Substitutions in a minibinder against a bacterial SnoaL-like domain-containing protein

The target was a bacterial SnoaL-like domain-containing protein: MNNIQAKQFIDALYTAVDNKDLNFLEGVLADNVKFRIGNYPLIDNKAAVLDANRQFFSSIHSMSHRIDKISHTSNTLWCNGSVDYVRLDGSEHSANFATQLTIEQQKIVDYLVYADLSEL

The starting binder had 92 residues: SMTYEEAIEAMDEPMFEAFGKVMDRALEKYENGEDPVLTDEDEDGEELYEEFHRAAKESGQLGIFAPFLLALDGPSEEEFERIAALYKARAQ

Predicted complex (target, then binder):
């Protein structure tokens, strides 16, 4: 993974997530992906990850990510930044986040998001 | 999941044109004996990928963009030559 690929992949992922694009996620997640967000339990299969993300997307009106920094080593990407949420009732919430992505065979095998979403 | 063939055929014309600029630069490197991957050491690499990303985003085809981004990250000679052949076939 070089700097161009890391930047473009992170930008594509978060554009897709901000658009609630489950088809994008289906295409880039490995069958054996390990997904975790905040302190929720780890989910370790693609169908369950997609279902959890579908439910999360439907629980909020909108989200907008801003990426501050990207780093990479070998097949692992890290990014950090902030995300602005609008709840279904129109109220707003913001969180800081960091994300680890691990890529194997052109698919995401680790998708680990470190954020405090307890007030969302 | 789409094969490389299906993905390249599905690109609209603006996205395929931007993909083609990336492929033409990667092919130029390959023909000169370099790895067919655009990096920060390539003067135009970042701009070409930004154009490809933008075209894919405007076409609603980030799902096609992302696999090719990962496939072009240091492919084997065999894998690169297969992608290049598919690119050239459509470019005809």
């Amino acid at each position: 993974m070089n700097n161009i690929q890391a930047k473009q992949f992170i930008d594509a992922l978060y554009t897709a997530v901000d658009n609630k694009d489950l088809n994008f996620l289906e295409g880039v997640l490995a069958d054996n992906v390990k997904f975790r967000i905040g302190n929720y339990p780890l989910i370790d299969n693609k169908a369950a990850v997609l279902d959890a993300n579908r439910q999360f997307f439907s629980s909020i009106h909108s989200m907008s990510h801003r990426i501050d920094k990207i780093s990479h080593t070998s097949n692992t990407l890290w990014c950090n930044g902030s995300v602005d949420y609008v709840r279904l009732d129109g109220s707003e919430h913001s969180a800081n986040f960091a994300t680890q992505l691990t890529i194997e065979q052109q698919k995401i095998v680790d998708y680990l998001v470190y954020a405090d979403l307890s007030e969302l | 999941s789409m094969t490389y063939e299906e993905a390249i055929e599905a690109m609209d014309e603006p996205m395929f044109e931007a993909f083609g600029k990336v492929m033409d630069r990667a092919l130029e490197k390959y023909e000169n004996g370099e790895d067919p991957v655009l990096t920060d050491e390539d003067e135009d690499g970042e701009e070409l990928y930004e154009e490809f990303h933008r075209a894919a985003k405007e076409s609603g085809q980030l799902g096609i963009f992302a696999p090719f981004l990962l496939a072009l990250d240091g492919p084997s000679e065999e894998e690169f030559e297969r992608i290049a052949a598919l690119y050239k076939a459509r470019a005809q």

The site comprised the target's N-terminus and first helix (Met1 to Thr15), together with Phe24, Val28, Ile103 and Gln106. Binder helix 4 laid Leu62, Phe65, Ala66, Leu69 and Leu70 over the surface around target Phe9, Ala12 and Phe24. Binder helix 3 ran along the target's first helix, and hydrogen bonds lined the edges. All structures and effects were computed, and none was measured by experiment. Each design was built on and compared with the best so far, called the reference.

The first design was Lys57Ser/Leu69Met. Binder Lys57 had rested on target Thr15, and Leu69 on target Gln5, Gln8 and Phe9. The variant was predicted to engage the target far less strongly than the reference. Ser57 made no lasting contact and Met69 reached only Gln8, so lost packing at either position may have been responsible.

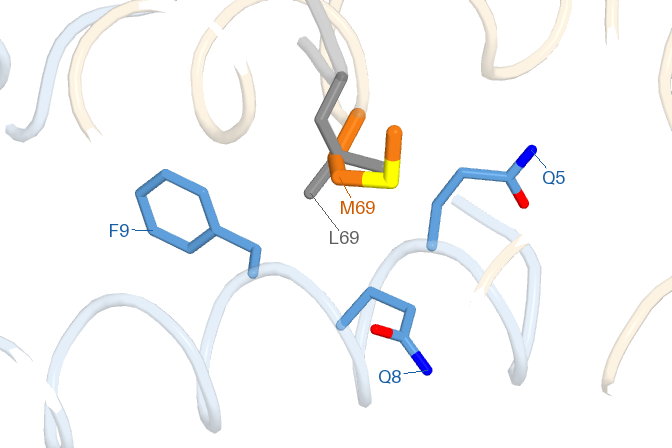
Leu69Met beside target Gln5, Gln8 and Phe9, with the old side chain gray, the new one orange and target residues blue. The close-ups each come from a single predicted structure, whose polar contacts are dashed; a bond that most other predictions lack is treated as absent in the text.

Leu62Val/Leu69Phe altered the same Leu69 along with Leu62, which had covered target Ala12, Thr15 and Phe24. The computed effect on binding was severely detrimental. No reliable complex emerged. Valine is shorter than leucine and phenylalanine bulkier, and either could have spoiled the fit.

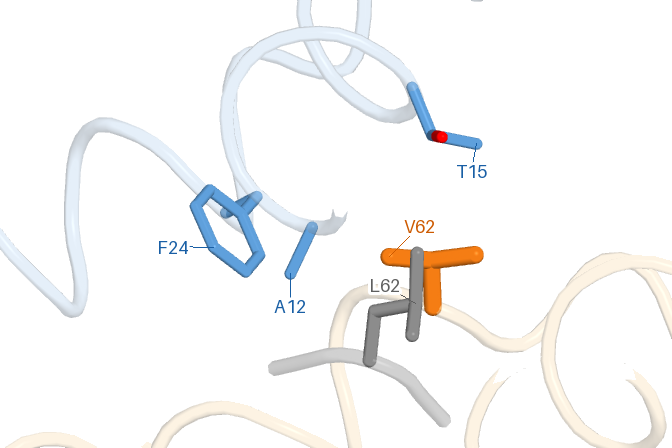
Leu62Val with target Ala12, Thr15 and Phe24.

Asp40Glu/Asp73Gln lengthened two loop residues. Asp40 had hydrogen-bonded to target Asn3, and Asp73 to the backbone of target Met1. As modelled, this was a much weaker binder, and its placement was uncertain. An extra methylene may have carried either polar group past its partner.

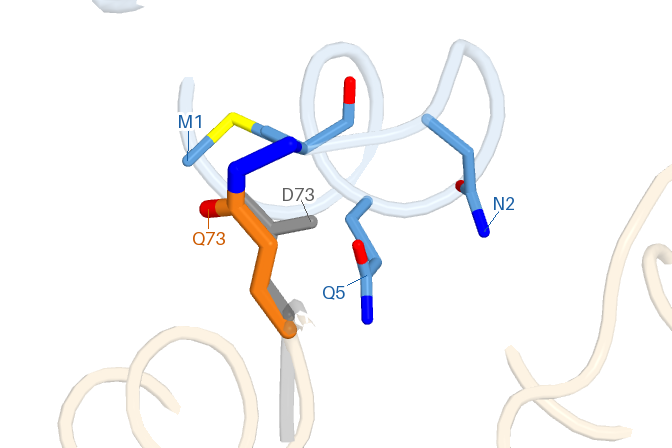
Asp73Gln with target Met1, Asn2 and Gln5.

In Thr39Asp/Gly63Ile, the threonine had grazed target Asn2 and Ile4, and the glycine target Phe24. Predicted binding deteriorated sharply. Asp39 settled against target Asn2 and Ile63 against target Asn23 and Phe24, but binder Asp73 lost its hydrogen bond to Met1. The added contacts perhaps disturbed the seating of the binder.

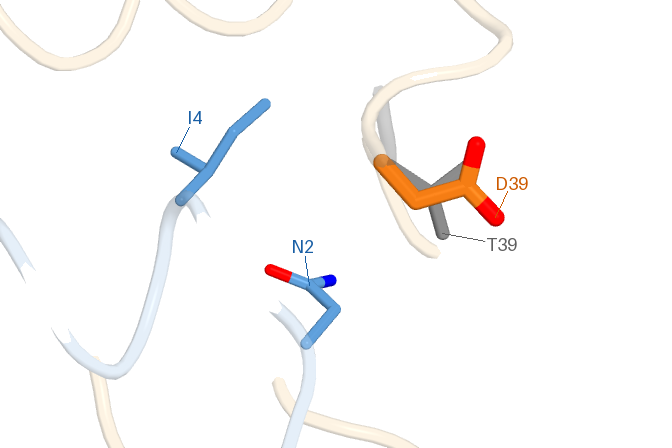
Thr39Asp with target Asn2 and Ile4.

Glu50Asp/Glu79Asp shortened two acids. Glu50 had brushed target Gln8, and Glu79 had hydrogen-bonded to target Gln106. The result was a weaker predicted binder than the reference. Asp50 gained a hydrogen bond to Gln8, but Gln106 lost its bonds to binder residue 79 and Tyr4, probably because aspartate lacked the reach.

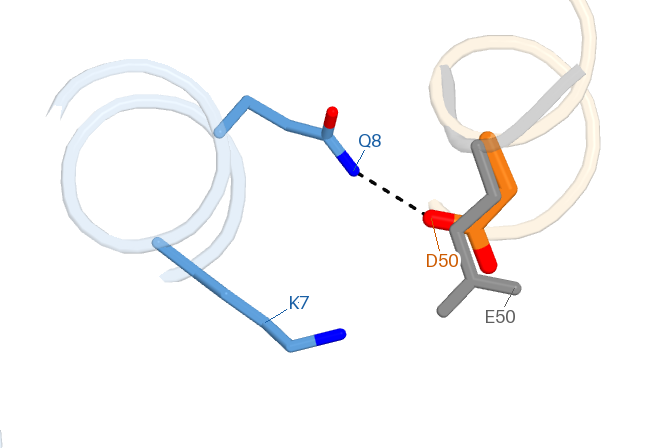
Glu50Asp with target Lys7 and Gln8.

Leu38Gln/Thr39His/Ala66Met followed. The Leu38 backbone had bonded to target Asn2, with Thr39 nearby, and Ala66 had sat against target Phe9 and Phe24. The substitutions were expected to weaken the complex greatly. No dependable arrangement was found, possibly because methionine overfilled a space suited to a methyl group.

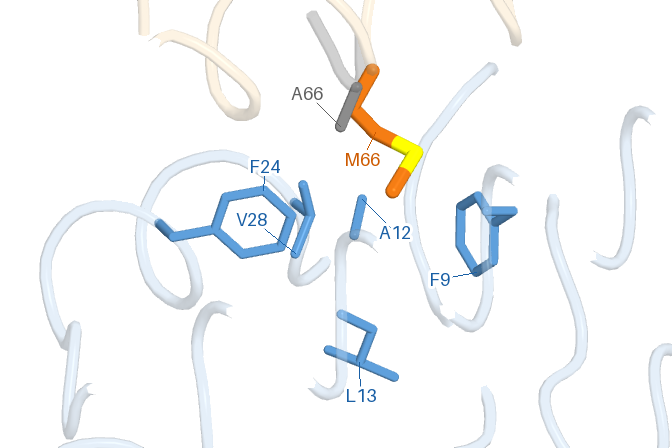
Ala66Met among target Phe9, Ala12, Leu13, Phe24 and Val28.

Gly45Lys/Leu69Tyr replaced a glycine that skirted target Ile4 and the leucine lying on target Gln5, Gln8 and Phe9. The variant was predicted to engage the target far more weakly, and could not be placed with confidence. Like methionine and phenylalanine, tyrosine may have matched this surface less well than leucine, although none was tested alone.

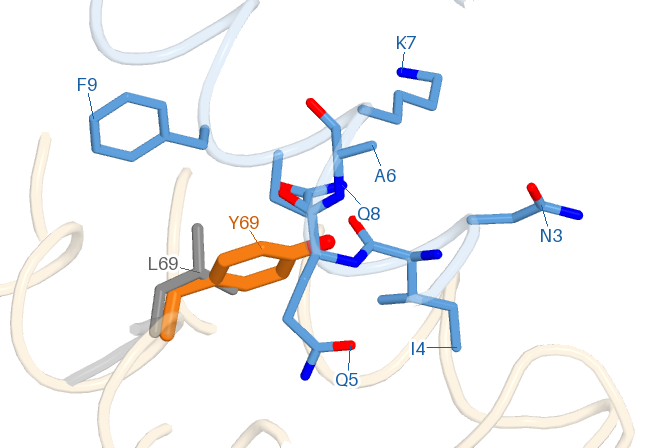
Leu69Tyr, laid onto the reference pose, with target Asn3 through Phe9.

Thr39Ile/Glu50Phe/Ala66Leu put larger hydrophobic groups at marginal contacts near target Asn2 and Gln8, and at the alanine facing target Phe9 and Phe24. The computed effect was strongly unfavorable. There was no trustworthy structure to interpret, but crowding at position 66 was again plausible.

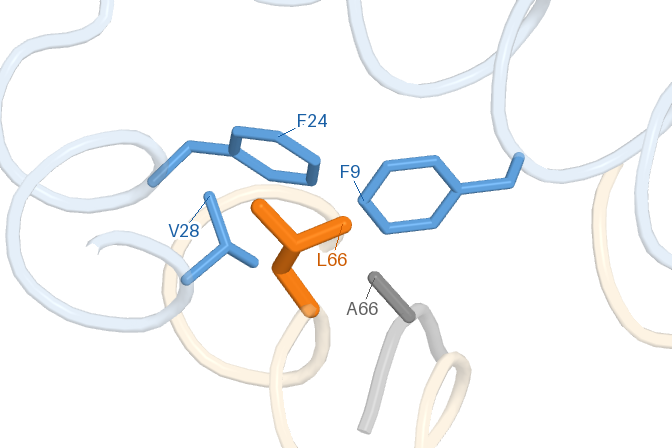
Ala66Leu, laid onto the reference pose, with target Phe9, Phe24 and Val28.

In Asp12Ser/Thr39Asp, binder Asp12 had made no persistent contact, and Thr39 only glancing ones with target Asn2 and Ile4. The modelled variant was a stronger binder and became the reference. Neither new residue held the target steadily. Hydrogen bonds appeared from binder His53 to target Asp11, and from the backbones of binder Ser1 and Tyr49 to target Glu26 and Gln8, while those of binder Tyr4, Leu38 and Asp40 disappeared. This exchange did not clearly explain the gain. It did appear that Thr39Asp could be tolerated, which cast suspicion on its earlier companion, Gly63Ile.

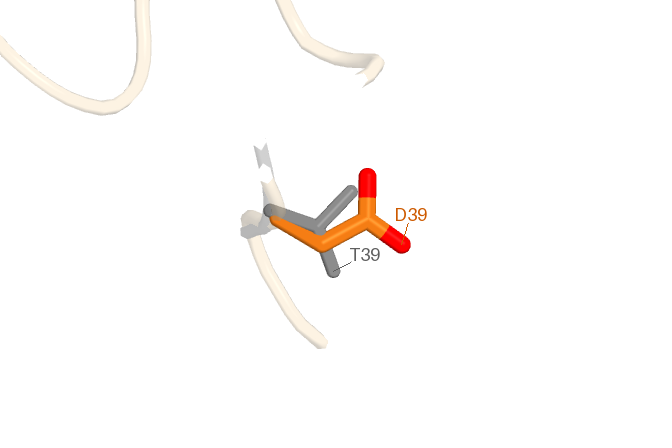
Thr39Asp, with the old binder laid onto the new pose and no target residue near enough to draw.

His53Gly/Lys57Glu/Gly63Glu was built on this new reference. There His53 had touched target Gln8 and bonded to target Asp11, Lys57 had formed a salt bridge with Asp11, and Gly63 had grazed target Phe24. Predicted binding fell steeply. Gly53 lost contact, Glu57 lay against target Thr15, and Glu63 approached the like charge of target Asp21. Both repulsion and the loss of partners for Asp11 probably contributed.

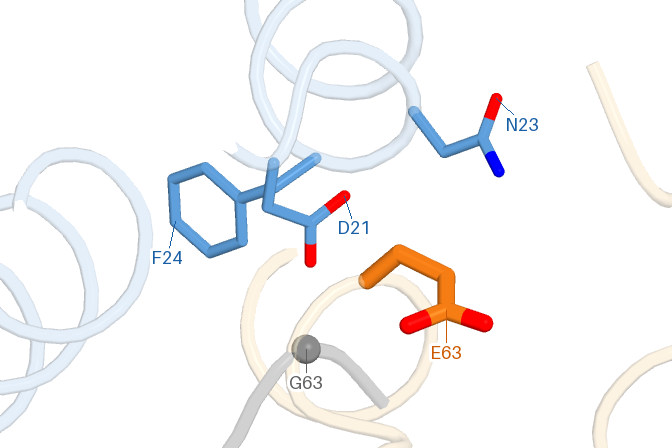
Gly63Glu with target Asp21, Asn23 and Phe24.

In Ala71Thr/Asp73Phe, the alanine's backbone had bonded to target Gln106, and the aspartate to the backbone of target Met1. This gave a far weaker predicted binder. Phe73 spread over target Asn2, Ile4 and Gln5 and made a backbone hydrogen bond to Gln5, but the binder shifted and Thr71 hardly reached Gln106. The ring may have gained its contacts at the expense of the overall fit.

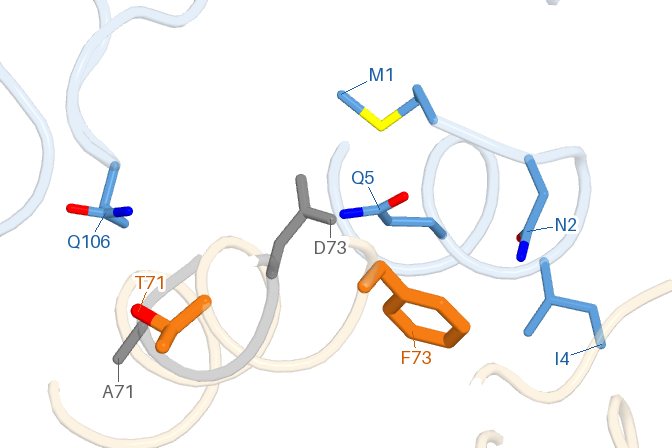
Asp73Phe and Ala71Thr with target Met1, Asn2, Ile4, Gln5 and Gln106.

Ala66Leu/Asp73Glu/Glu79Lys changed the residues facing, respectively, the target's Phe9 and Phe24, its Met1 and its Gln106. The complex was expected to be much weaker, and its geometry was unresolved. Each position had already figured in an unfavorable design, so none could be singled out.

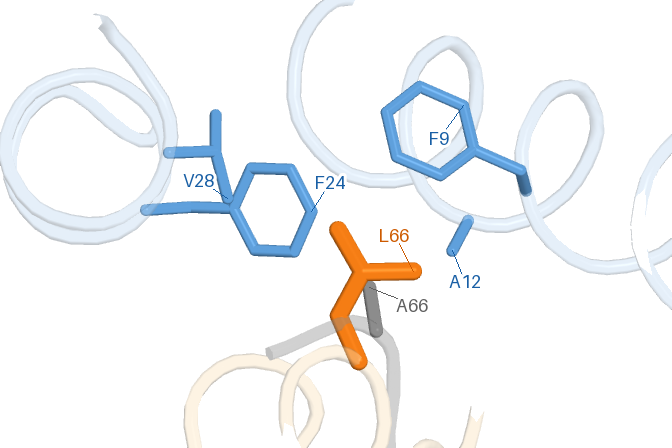
Ala66Leu with target Phe9, Ala12, Phe24 and Val28.

Ala66Ile/Asp73Leu again replaced the alanine against the target's phenylalanines and the aspartate at target Met1. Computed engagement was far weaker than for the reference, with no credible binding mode. Isoleucine added bulk and leucine removed a hydrogen-bonding side chain, and either might have sufficed.

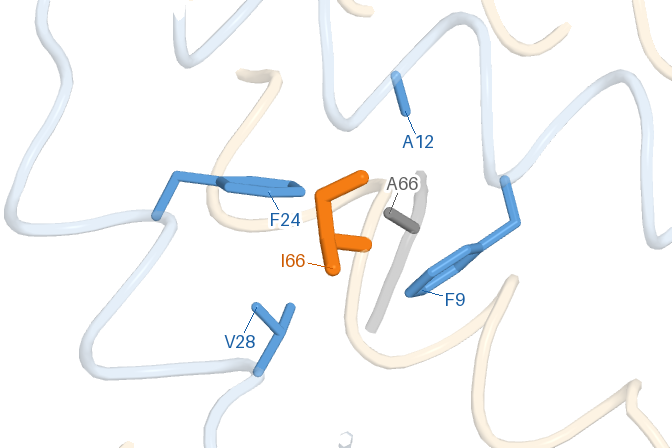
Ala66Ile with target Phe9, Ala12, Phe24 and Val28.

In Asp44Asn/Gly63Glu/Ala66Val, Asp44 had lacked a stable contact, Gly63 had bordered target Phe24, and Ala66 had met target Phe9 and Phe24. The predicted effect was highly detrimental. Val66 kept both phenylalanines and added target Val28, while Glu63 only skimmed Phe24. The peripheral hydrogen bonds largely reverted to the starting pattern. Even valine may have been too large, although the acid at 63 was also suspect.

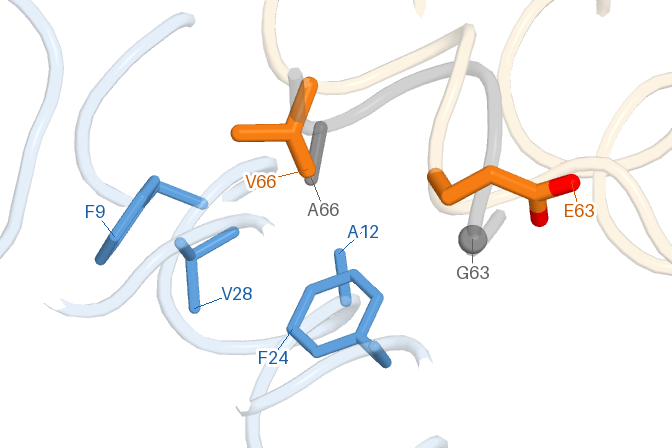
Ala66Val and Gly63Glu with target Phe9, Ala12, Phe24 and Val28.

Ile64Leu/Pro67Met/Leu72Phe lay within binder helix 4. Pro67 had lightly touched target Val28, and the other two had no regular partner. The modelled variant was a stronger binder and became the reference. The Phe72 backbone hydrogen-bonded to target Gln5, whereas Leu64 and Met67 made no sustained contact. Binder Tyr4 and Leu38 regained their bonds and Asp39 met target Asn2, while the bonds gained with Asp12Ser/Thr39Asp were lost. Replacing proline, which lacks a backbone NH, may have steadied the helix, but that substitution was not isolated.

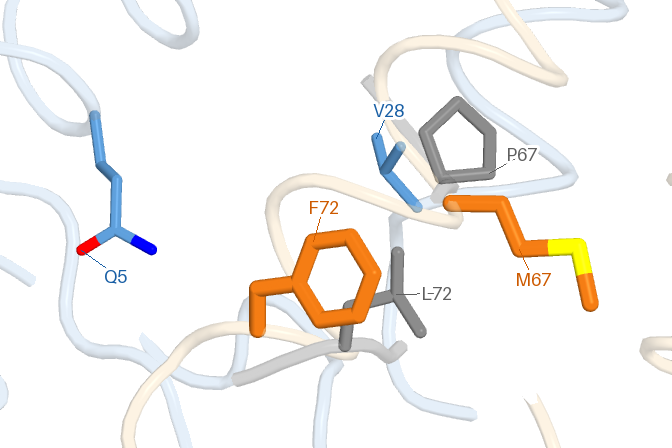
Leu72Phe and Pro67Met with target Gln5 and Val28.

In Lys21Arg/His53Lys/Asp73Asn, binder Lys21 had no consistent contact, His53 had met target Gln8, Asp11 and Ala12, and Asp73 had bonded to target Met1. Predicted binding held about steady, and the reference was retained. Lys53 kept the hydrogen bond to Gln8 and formed a salt bridge with Asp11, while Asn73 preserved the bond to Met1. Both apparently filled the roles of the old residues. A new salt bridge from binder Glu46 to target Lys7 brought no evident net benefit.

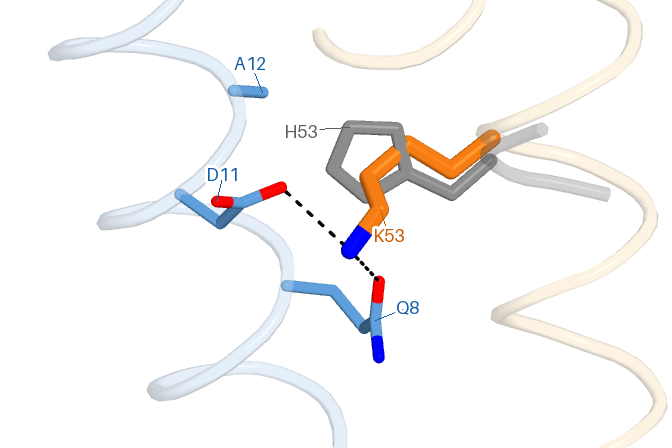
His53Lys with target Gln8, Asp11 and Ala12.

The best design overall carried Asp12Ser/Thr39Asp/Ile64Leu/Pro67Met/Leu72Phe. It had a confidently modelled interface and was predicted to bind far better than the starting binder.

Its sequence was: SMTYEEAIEAMSEPMFEAFGKVMDRALEKYENGEDPVLDDEDEDGEELYEEFHRAAKESGQLGLFAMFLLAFDGPSEEEFERIAALYKARAQ

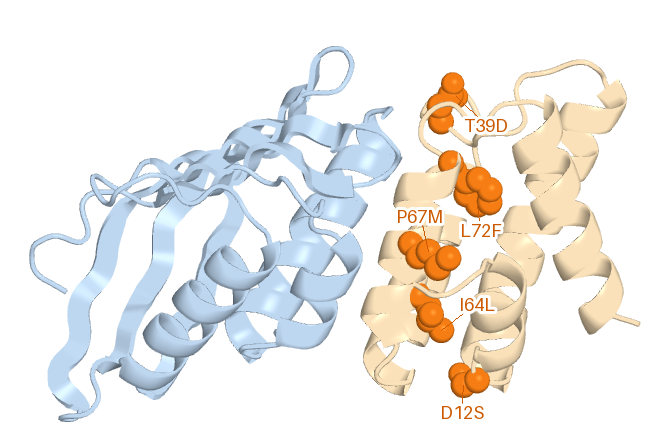
The final complex, with the target pale blue, the binder pale orange and side chains that differ from the start as orange spheres.

The predictions favored keeping the hydrophobic face of binder helix 4 intact: leucines at 62, 69 and 70, Phe65, and a small alanine at 66 against target Phe9 and Phe24. Along the target's first helix, they favored a binder that retained Glu46, Tyr49 and Lys57, with histidine or lysine at 53 to meet target Gln8 and Asp11. At the edges they favored polar groups of matching length: Asp40 for target Asn3, aspartate or asparagine at 73 for the backbone of target Met1, and Glu79 with Tyr4 for target Gln106.

Designs fared poorly when they enlarged Ala66, replaced Leu69, put bulk or negative charge at 63, or made residue 73 longer or hydrophobic. Because substitutions always came in groups, these preferences remained inferences. The predicted gains came from positions that had little or no direct contact, with the central contact residues left unchanged.